# Nanobody variants against a bacterial DUF3574 domain-containing protein

Target, the DUF3574 domain-containing protein: MRRLAPLFILWAIACSSVLYVREQCDTLYFGTARPDGTSVTDAEWRQFVREVIEPHVPGFTQWAAQGEWKGKSEATHIVQIVHSAREQPPIAQMIAEYKQRFAQESVLHVRSIVWLQVR

Starting nanobody, numbered sequentially along the chain: QVQLVETGGGLVQPGGSLRLSCTASGFTISSYSPTWYRQAPGKQRELVAVINADGSYTNYTDSVRGRFTISRDNTKNMVYLQMNSLKPEDTAVYYCNVLGNNSWGQGTQVTVSS

Modelled complex:
């Protein structure tokens, strides 16, 4: 009874509770194709990041990608924000601002749960 | 209708203080991250300060960091900007807004003049 269960419990607690913190990862997929056939330019994207994303979060990562939808390809900006559940970024409002500025119908938002450590 | 009304501007000497207020109507500000902006004559509107929904995160443009403080009172549906150590460069019309809203208030004029 007590010989094996206590050892496994202590080992599991030490592995999970000391080294990694549970947080949220929000990933936003900003398509750049506009309905009028133009694209969101790099200058417009940099301005959006500076005015909308940077002020509202302590940190984020971004990269360029290609998105595919119904056989059409478009350049896509991906923004990833890792944060505690308490420090919620204004994701819905960032998306609304992007849609308003660039006439976008939708922005894909993926939320995942992560265990992280800054080393 | 979503509406944000700015008050508390005025004429002040360099080194003085002002407190701006932003009153939200037509929606509840408590789930938003409101932002103070300012626009000087002939310049683009610029971000001044942000505060997240529960007030645990704030951020400021570098030129006001340490002098201005954003705060909120969700029970009154209000946001504030305490402006200390004012400089002539702070002269502008100040606006309050939330992301995704393209309806701007009239703003409140702040003039810092010796």
């Amino acid at each position: 009874m007590r010989r094996l269960a206590p050892l496994f419990i202590l080992w599991a607690i030490a592995c999970s509770s000391v080294l990694y913190v549970r947080e949220q990862c929000d990933t936003l997929y900003f398509g750049t194709a506009r309905p009028d056939g133009t694209s969101v330019t790099d200058a417009e994207w940099r301005q959006f990041v500076r005015e909308v994303i940077e002020p509202h979060v302590p940190g984020f990562t971004q990269w360029a990608a290609q998105g595919e939808w119904k056989g059409k390809s478009e350049a896509t900006h991906i923004v990833q924000i890792v944060h505690s559940a308490r420090e919620q970024p204004p994701i819905a409002q960032m998306i609304a601002e992007y849609k308003q500025r660039f006439a976008q119908e939708s922005v894909l938002h993926v939320r995942s749960i992560v265990w992280l450590q800054v080393r | 209708q979503v509406q944000l009304v700015e008050t508390g501007g005025g004429l002040v000497q360099p080194g003085g203080s002002l407190r701006l207020s932003c009153t939200a109507s037509g929606f509840t500000i408590s789930s938003y991250s409101p932002t103070w902006y300012r626009q000087a004559p002939g310049k683009q509107r610029e971000l001044v300060a942000v505060i997240n929904a529960d007030g645990s995160y704030t951020n400021y443009t570098d030129s006001v960091r340490g002098r201005f403080t954003i705060s909120r009172d969700n029970t009154k549906n209000m946001v504030y900007l305490q402006m200390n150590s004012l400089k002539p460069e702070d002269t502008a019309v100040y606006y309050c807004n939330v992301l995704g809203n393209n309806s701007w208030g009239q703003g409140t004029q702040v003039t810092v003049s010796s």

All structures and binding effects here are computed estimates that await testing in the lab.

## Variant 1: V50R, Y57L and L99V

Q: What happens when V50R and Y57L in CDR2 are combined with L99V in CDR3?

A: The result is a large predicted loss, so the starting design remains the current lead. In that design, Val50 rests against target Pro55 and His56, Tyr57 lies along target His56 to Pro58, and Leu99 contacts target Val52, His56, Gln93 and Met94. The variant cannot be placed reliably on the target, leaving its contacts and the role of each change unknown.

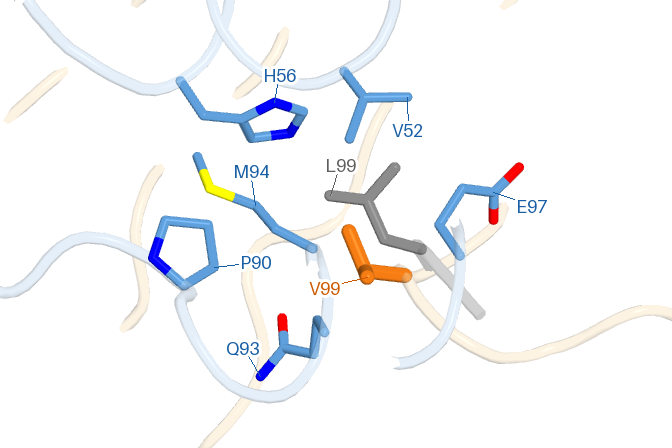
L99V overlaid on the earlier pose near target Val52, His56 and Met94, with the old side chain gray, the new one orange and target residues blue. Only one of the repeated predictions is pictured each time, with dashes for its possible hydrogen bonds; the text counts only contacts that most of the models share.

## Variant 2: Y57L

Q: What does Y57L do on its own?

A: This variant is expected to be a much weaker binder and is set aside. Binder Tyr57 covers target His56, Val57 and Pro58 and hydrogen-bonds to the backbone of target Val57. No dependable pose emerges with leucine, which is hydrophobic but lacks the broad ring and the hydroxyl that probably suit this stretch.

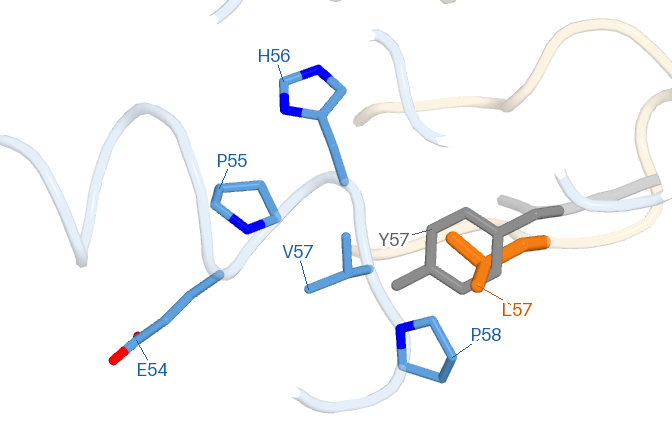
Y57L beside target His56, Val57 and Pro58.

## Variant 3: S31D, S56D and G100A

Q: How does the design respond to S31D, S56D and G100A, one in each CDR?

A: It comes out far behind in the prediction, with an uncertain placement, and the changes are dropped. In the current lead, the backbones of Ser31 and Gly100 hydrogen-bond to target Gln93 and Glu97, respectively, while Ser56 grazes target Arg86 and Glu87. An aspartate might repel that Glu87, and alanine might crowd the CDR3 backbone contact, but the effects cannot be separated.

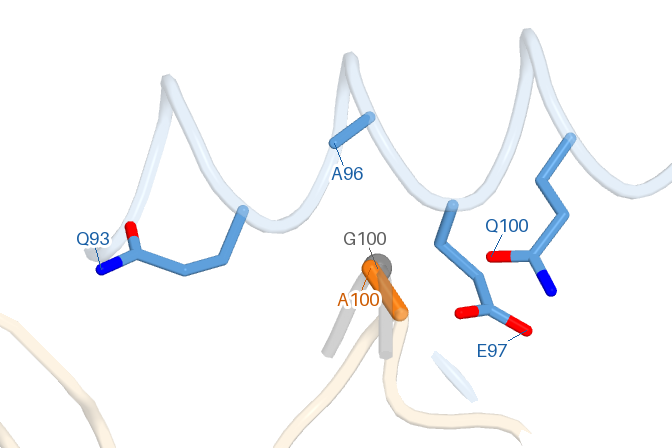
G100A near target Gln93, Ala96, Glu97 and Gln100.

## Variant 4: Y32W, L99M and N101H

Q: What follows from Y32W in CDR1 together with L99M and N101H in CDR3?

A: A large predicted loss follows, and the current lead stands. Binder Tyr32 leans on target Gln93, binder Leu99 sits against two target helices, and binder Asn101 has no lasting contact. The variant has no trustworthy pose. Bulky tryptophan or flexible methionine may fit these surfaces poorly, though neither is tested alone.

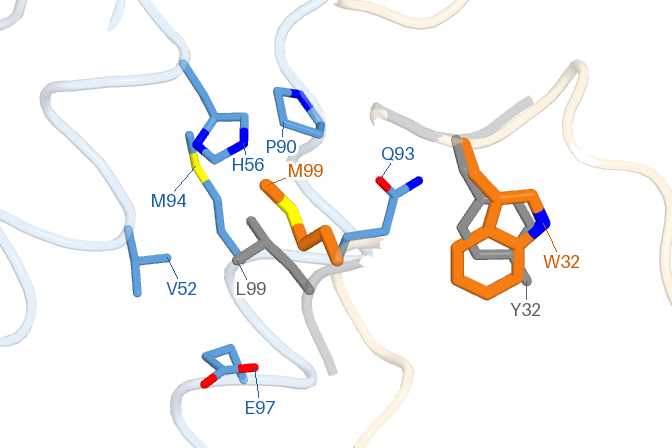
L99M and Y32W overlaid on the earlier pose, near target Val52, His56, Gln93 and Met94.

## Variant 5: Y32F

Q: What is the effect of removing a CDR1 hydroxyl with Y32F?

A: The variant comes out about level in the prediction and is not adopted. Binder Phe32 rests on target Gln93 just as tyrosine does, which suggests that the hydroxyl adds little here.

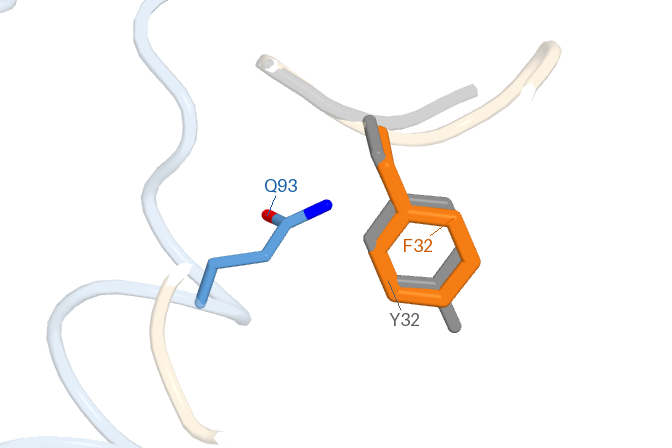
Y32F next to target Gln93.

## Variant 6: S31D, T35N and D54K

Q: How do S31D and T35N in CDR1 fare alongside D54K in CDR2?

A: They bring a predicted gain, and all three enter the current lead. Binder Asp31 only brushes target Gln93, giving up the backbone hydrogen bond of Ser31. Binder Asn35 keeps threonine's hydrogen bond to target His56, and binder Lys54, like the aspartate before it, makes only faint contact with target Arg86. These contacts do not explain the gain, and this variant cannot assign it to one change.

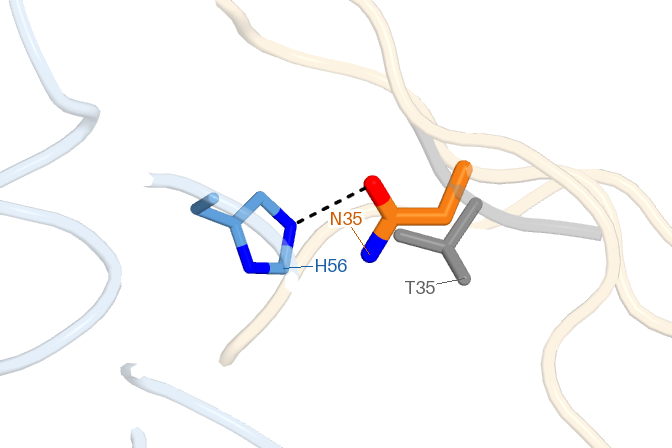
T35N next to target His56.

## Variant 7: N52R

Q: What happens when N52R puts a long, positive side chain in CDR2?

A: The variant is expected to be a stronger binder and becomes the current lead. Binder Asn52 hardly reaches target Glu87 and Gln88. Arginine forms a salt bridge with target Glu87, hydrogen-bonds to the backbone of target His56 and lies against target Gln88 and Pro89. Its length and charge appear to let it link these two parts of the site.

Nearby, binder Lys54 now settles against target Arg86 and Gln88, with a hydrogen bond between its backbone and that of Gln88. Binder Asn35 loses its hydrogen bond to target His56, a cost that the new contacts seem to outweigh.

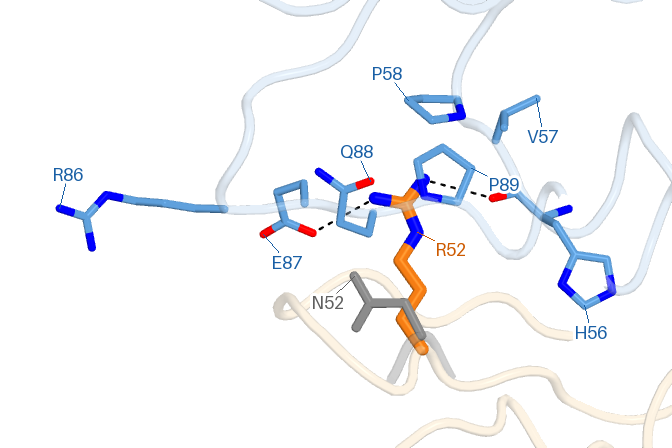
N52R among target His56, Glu87, Gln88 and Pro89.

## Variant 8: N59G

Q: How does N59G, which removes a CDR2 side chain, affect the design?

A: The prediction puts it far behind the current lead, so asparagine stays. Binder Asn59 hydrogen-bonds to the backbone of target Pro55. Glycine has no amide side chain to offer and may also loosen the binder's backbone, although the modelled complex is too uncertain to confirm either idea.

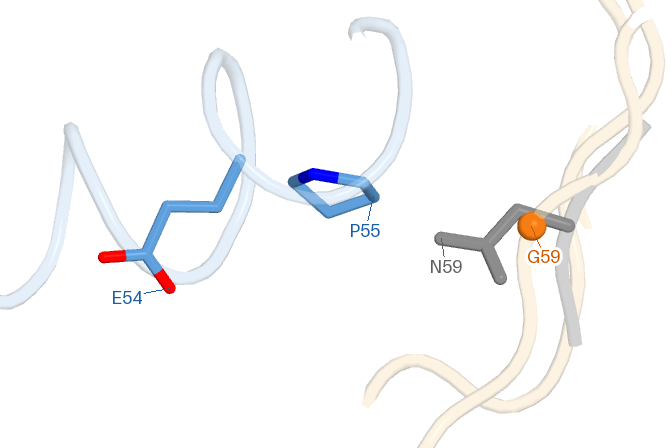
N59G near target Glu54 and Pro55.

## Variant 9: K54D

Q: What if K54D restores the starting aspartate in CDR2?

A: This is a predicted loss, and lysine is retained. Binder Lys54 lies against target Arg86 and Gln88 and shares a backbone hydrogen bond with the latter, whereas aspartate only skims the loop. The binder also loses the Arg52 salt bridge and the backbone hydrogen bonds from its Gly55 and Ser56 to target Arg86 and Glu87.

New hydrogen bonds, from binder Asp31 to target Gln93 and from binder Arg52 to the backbone of target Glu87, apparently do not compensate. With Arg52 present, lysine seems to help seat CDR2 along the target loop.

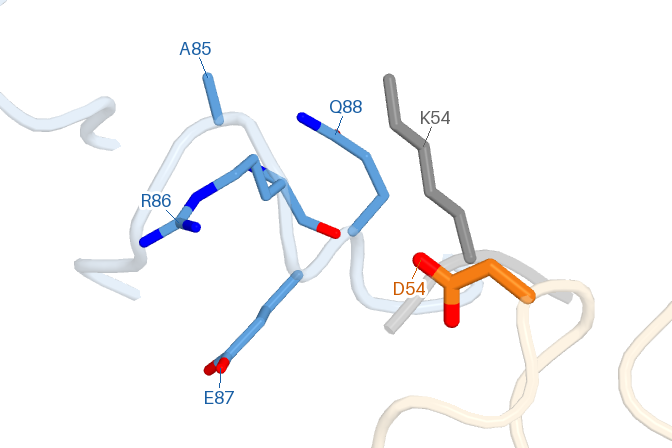
K54D beside target Ala85, Arg86, Glu87 and Gln88.

## Variant 10: Y32L

Q: What does Y32L do by exchanging a CDR1 ring for a branched side chain?

A: It comes out ahead in the prediction and joins the current lead. By this stage binder Tyr32 has only marginal contact with target Gln93, and the same holds for leucine. However, binder Asn35 regains its hydrogen bond to target His56. The benefit may therefore be indirect, with the smaller residue letting CDR1 settle differently.

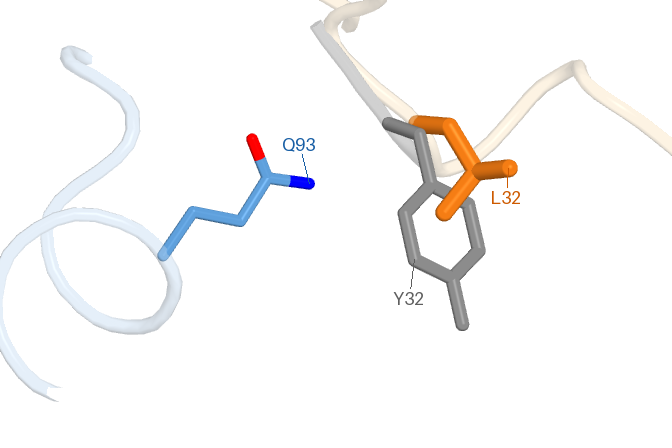
Y32L next to target Gln93.

## Variant 11: N59V

Q: How does a nonpolar side chain fare in CDR2 with N59V?

A: The variant is expected to be a far weaker binder and is discarded. No reliable bound arrangement is found, but valine's side chain cannot replace the hydrogen bond from binder Asn59 to the backbone of target Pro55. Together with N59G, this points to a need for the polar amide.

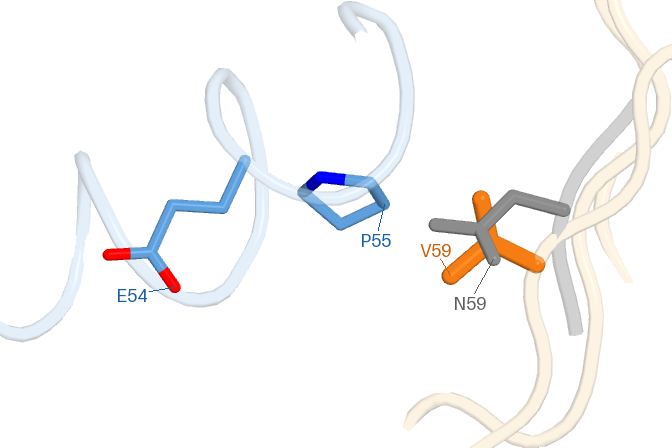
N59V near target Glu54 and Pro55.

## Variant 12: Y57H

Q: What comes of swapping one aromatic ring for another with Y57H?

A: The predicted loss is large, and tyrosine remains. Binder Tyr57 spans target His56 to Pro58, hydrogen-bonds to the backbone of target Val57 and uses its own backbone to bond with target Glu87. The histidine variant's position is unresolved. As leucine also fares badly, the site probably favors tyrosine's combination of ring surface and a far-reaching hydroxyl.

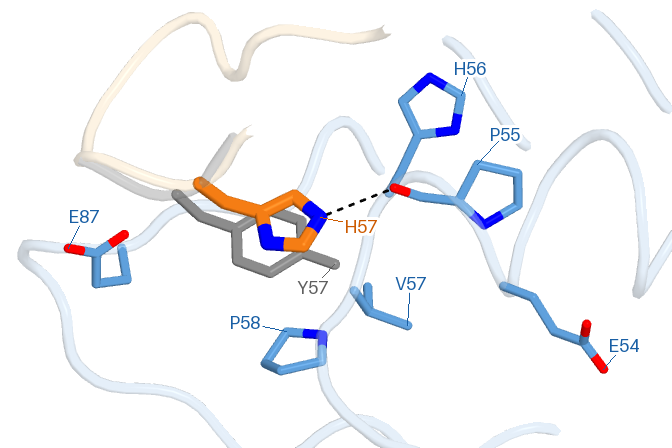
Y57H with target His56, Val57, Pro58 and Glu87.

## Variant 13: Y57I, N59M and G100K

Q: What is the joint effect of Y57I, N59M and G100K?

A: The trio falls far behind in the prediction and is not kept. In the current lead, these positions hydrogen-bond to the backbones of target Val57 and Pro55 and to target Glu97, respectively. The variant yields no credible pose. Losing the hydroxyl and the amide fits the earlier single changes at binder positions 57 and 59, while lysine's own effect is unknown.

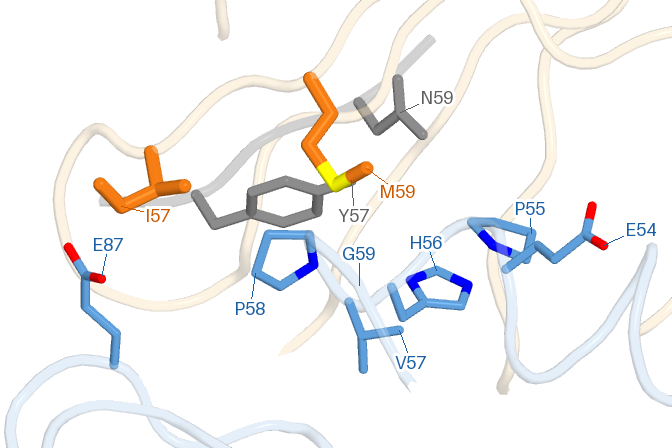
Y57I and N59M near target Pro55, His56, Val57 and Pro58.

## Variant 14: V50N

Q: What happens when V50N makes a small CDR2 side chain polar?

A: It produces a large predicted loss, so valine is kept. Binder Val50 nestles against target Pro55 and His56. Asparagine still touches the histidine but trades packing against the proline for a hydrogen bond to its backbone.

Binder Leu32, Ser33 and Asn35 gain packing contacts, while binder Lys54 loses its packing against target Arg86. A plausible reading is that this spot prefers a nonpolar residue, since burying an amide costs it favorable interactions with water.

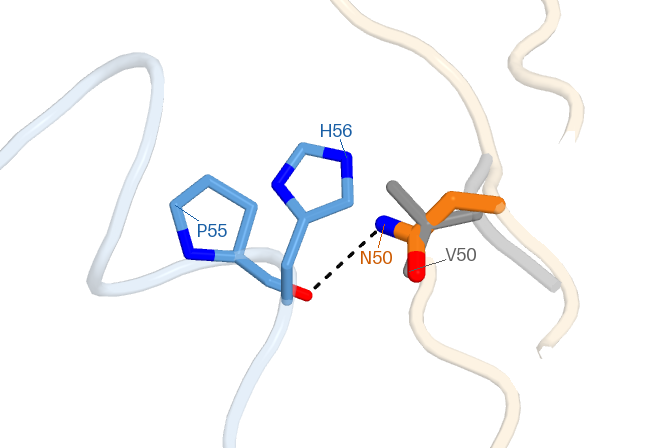
V50N beside target Pro55 and His56.

## Variant 15: L32D, R52Y and Y57H

Q: How do L32D, R52Y and Y57H perform together?

A: A much weaker binder is expected, and the current lead is unchanged. Binder Asp32 hydrogen-bonds to target Gln93, which leucine only grazes. Binder Tyr52 keeps the bond to the backbone of target His56 and lies along target Glu87 to Pro90, but cannot form arginine's salt bridge. Binder His57 lacks tyrosine's packing against target His56 and its bond to target Val57.

Elsewhere, binder Ser33 and Asn35 gain packing, while Lys54 and Leu99 lose some. Y57H alone already gives a large predicted loss, so the other two changes cannot be judged here.

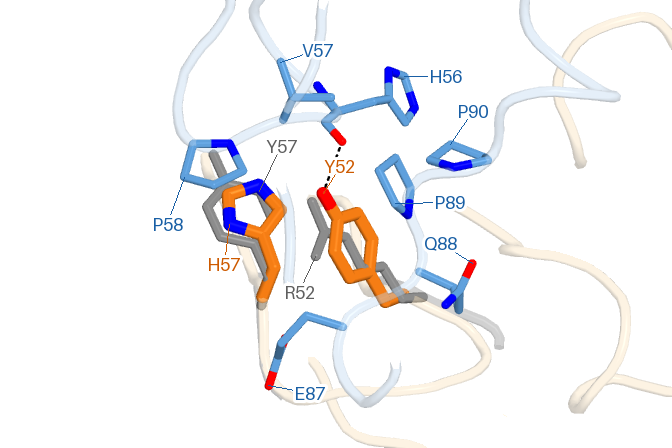
R52Y and Y57H with target His56 to Pro58 and Glu87 to Pro90.

## Variant 16: S33N, K54Q and V98H

Q: What results from S33N, K54Q and V98H across the three CDRs?

A: The variant comes out far behind in the prediction and is set aside. Binder Asn33, like serine, sits at the fringe of target Pro90 and Gln93. Binder Gln54 preserves lysine's contacts with target Gln88 but not with Arg86, and binder His98 loses valine's slight touch on target Gln93. Binder Arg52 adds a hydrogen bond to the backbone of target Glu87. Such modest shifts do not account for the size of the loss.

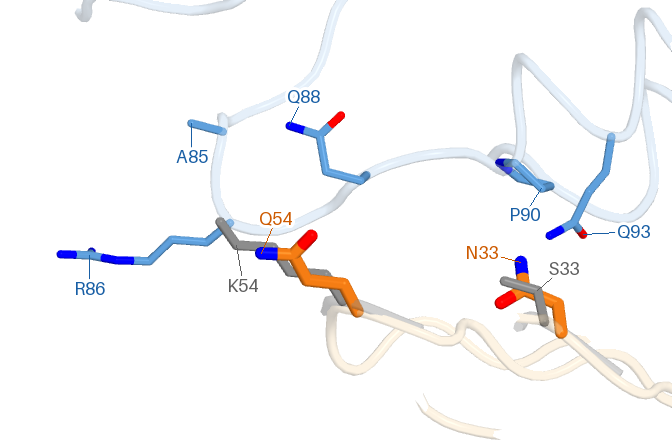
K54Q and S33N near target Arg86, Gln88, Pro90 and Gln93.

## Variant 17: S33V, G55R and L99F

Q: What happens when S33V, G55R and L99F each add bulk?

A: The outcome is a large predicted loss, and none is carried forward. In the current lead, Ser33 lightly touches target Pro90 and Gln93, Gly55 pairs its backbone with that of target Arg86, and Leu99 contacts target Val52, His56, Gln93, Met94 and Glu97. Larger side chains could distort CDR2 or crowd the helices, but without a dependable pose this remains conjecture.

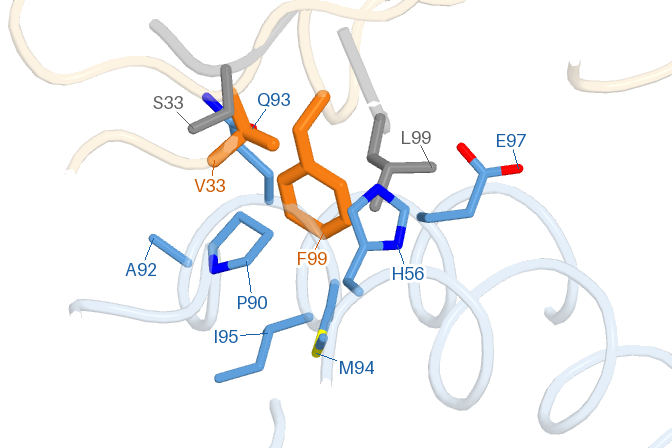
L99F and S33V overlaid on the earlier pose, near target His56, Pro90, Gln93 and Met94.

## The final design: S31D, Y32L, T35N, N52R and D54K

The best design overall is variant 10: QVQLVETGGGLVQPGGSLRLSCTASGFTISDLSPNWYRQAPGKQRELVAVIRAKGSYTNYTDSVRGRFTISRDNTKNMVYLQMNSLKPEDTAVYYCNVLGNNSWGQGTQVTVSS

It accumulates the changes of variants 6, 7 and 10 and is expected to be a much stronger binder than the starting nanobody. Its interface is modelled with confidence.

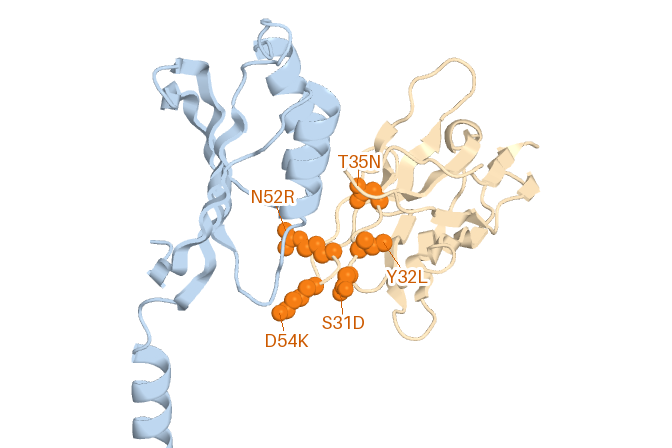
The whole final complex, with the target pale blue, the binder pale orange and the side chains that differ from the start as orange spheres.

## What this target wants from a binder

Along target Pro55 to Pro58, the predictions favor nonpolar packing combined with hydrogen bonds to the backbone. The binder supplies these through small, hydrophobic Val50, the ring and hydroxyl of Tyr57 and the amide of Asn59. Its framework Leu47 also rests on target Pro55, and its Asn35 bonds to target His56.

At the loop from target Arg86 to Pro89, they favor long, positive side chains, binder Arg52 and Lys54, with binder Gly55 and Ser56 adding hydrogen bonds. At binder position 32, leucine is preferred to tyrosine.

Against the target helices, binder Leu99 provides packing, while binder Gly100 and Asn102 hydrogen-bond to target Glu97 and Gln100. Keeping Leu99 and Gly100 looks prudent, although they are only ever changed in combinations.

The clearest things to avoid, according to the predictions, are a polar amide at binder position 50, an acid at 54 alongside Arg52, a smaller substitute for Tyr57, and glycine or a nonpolar residue in place of Asn59.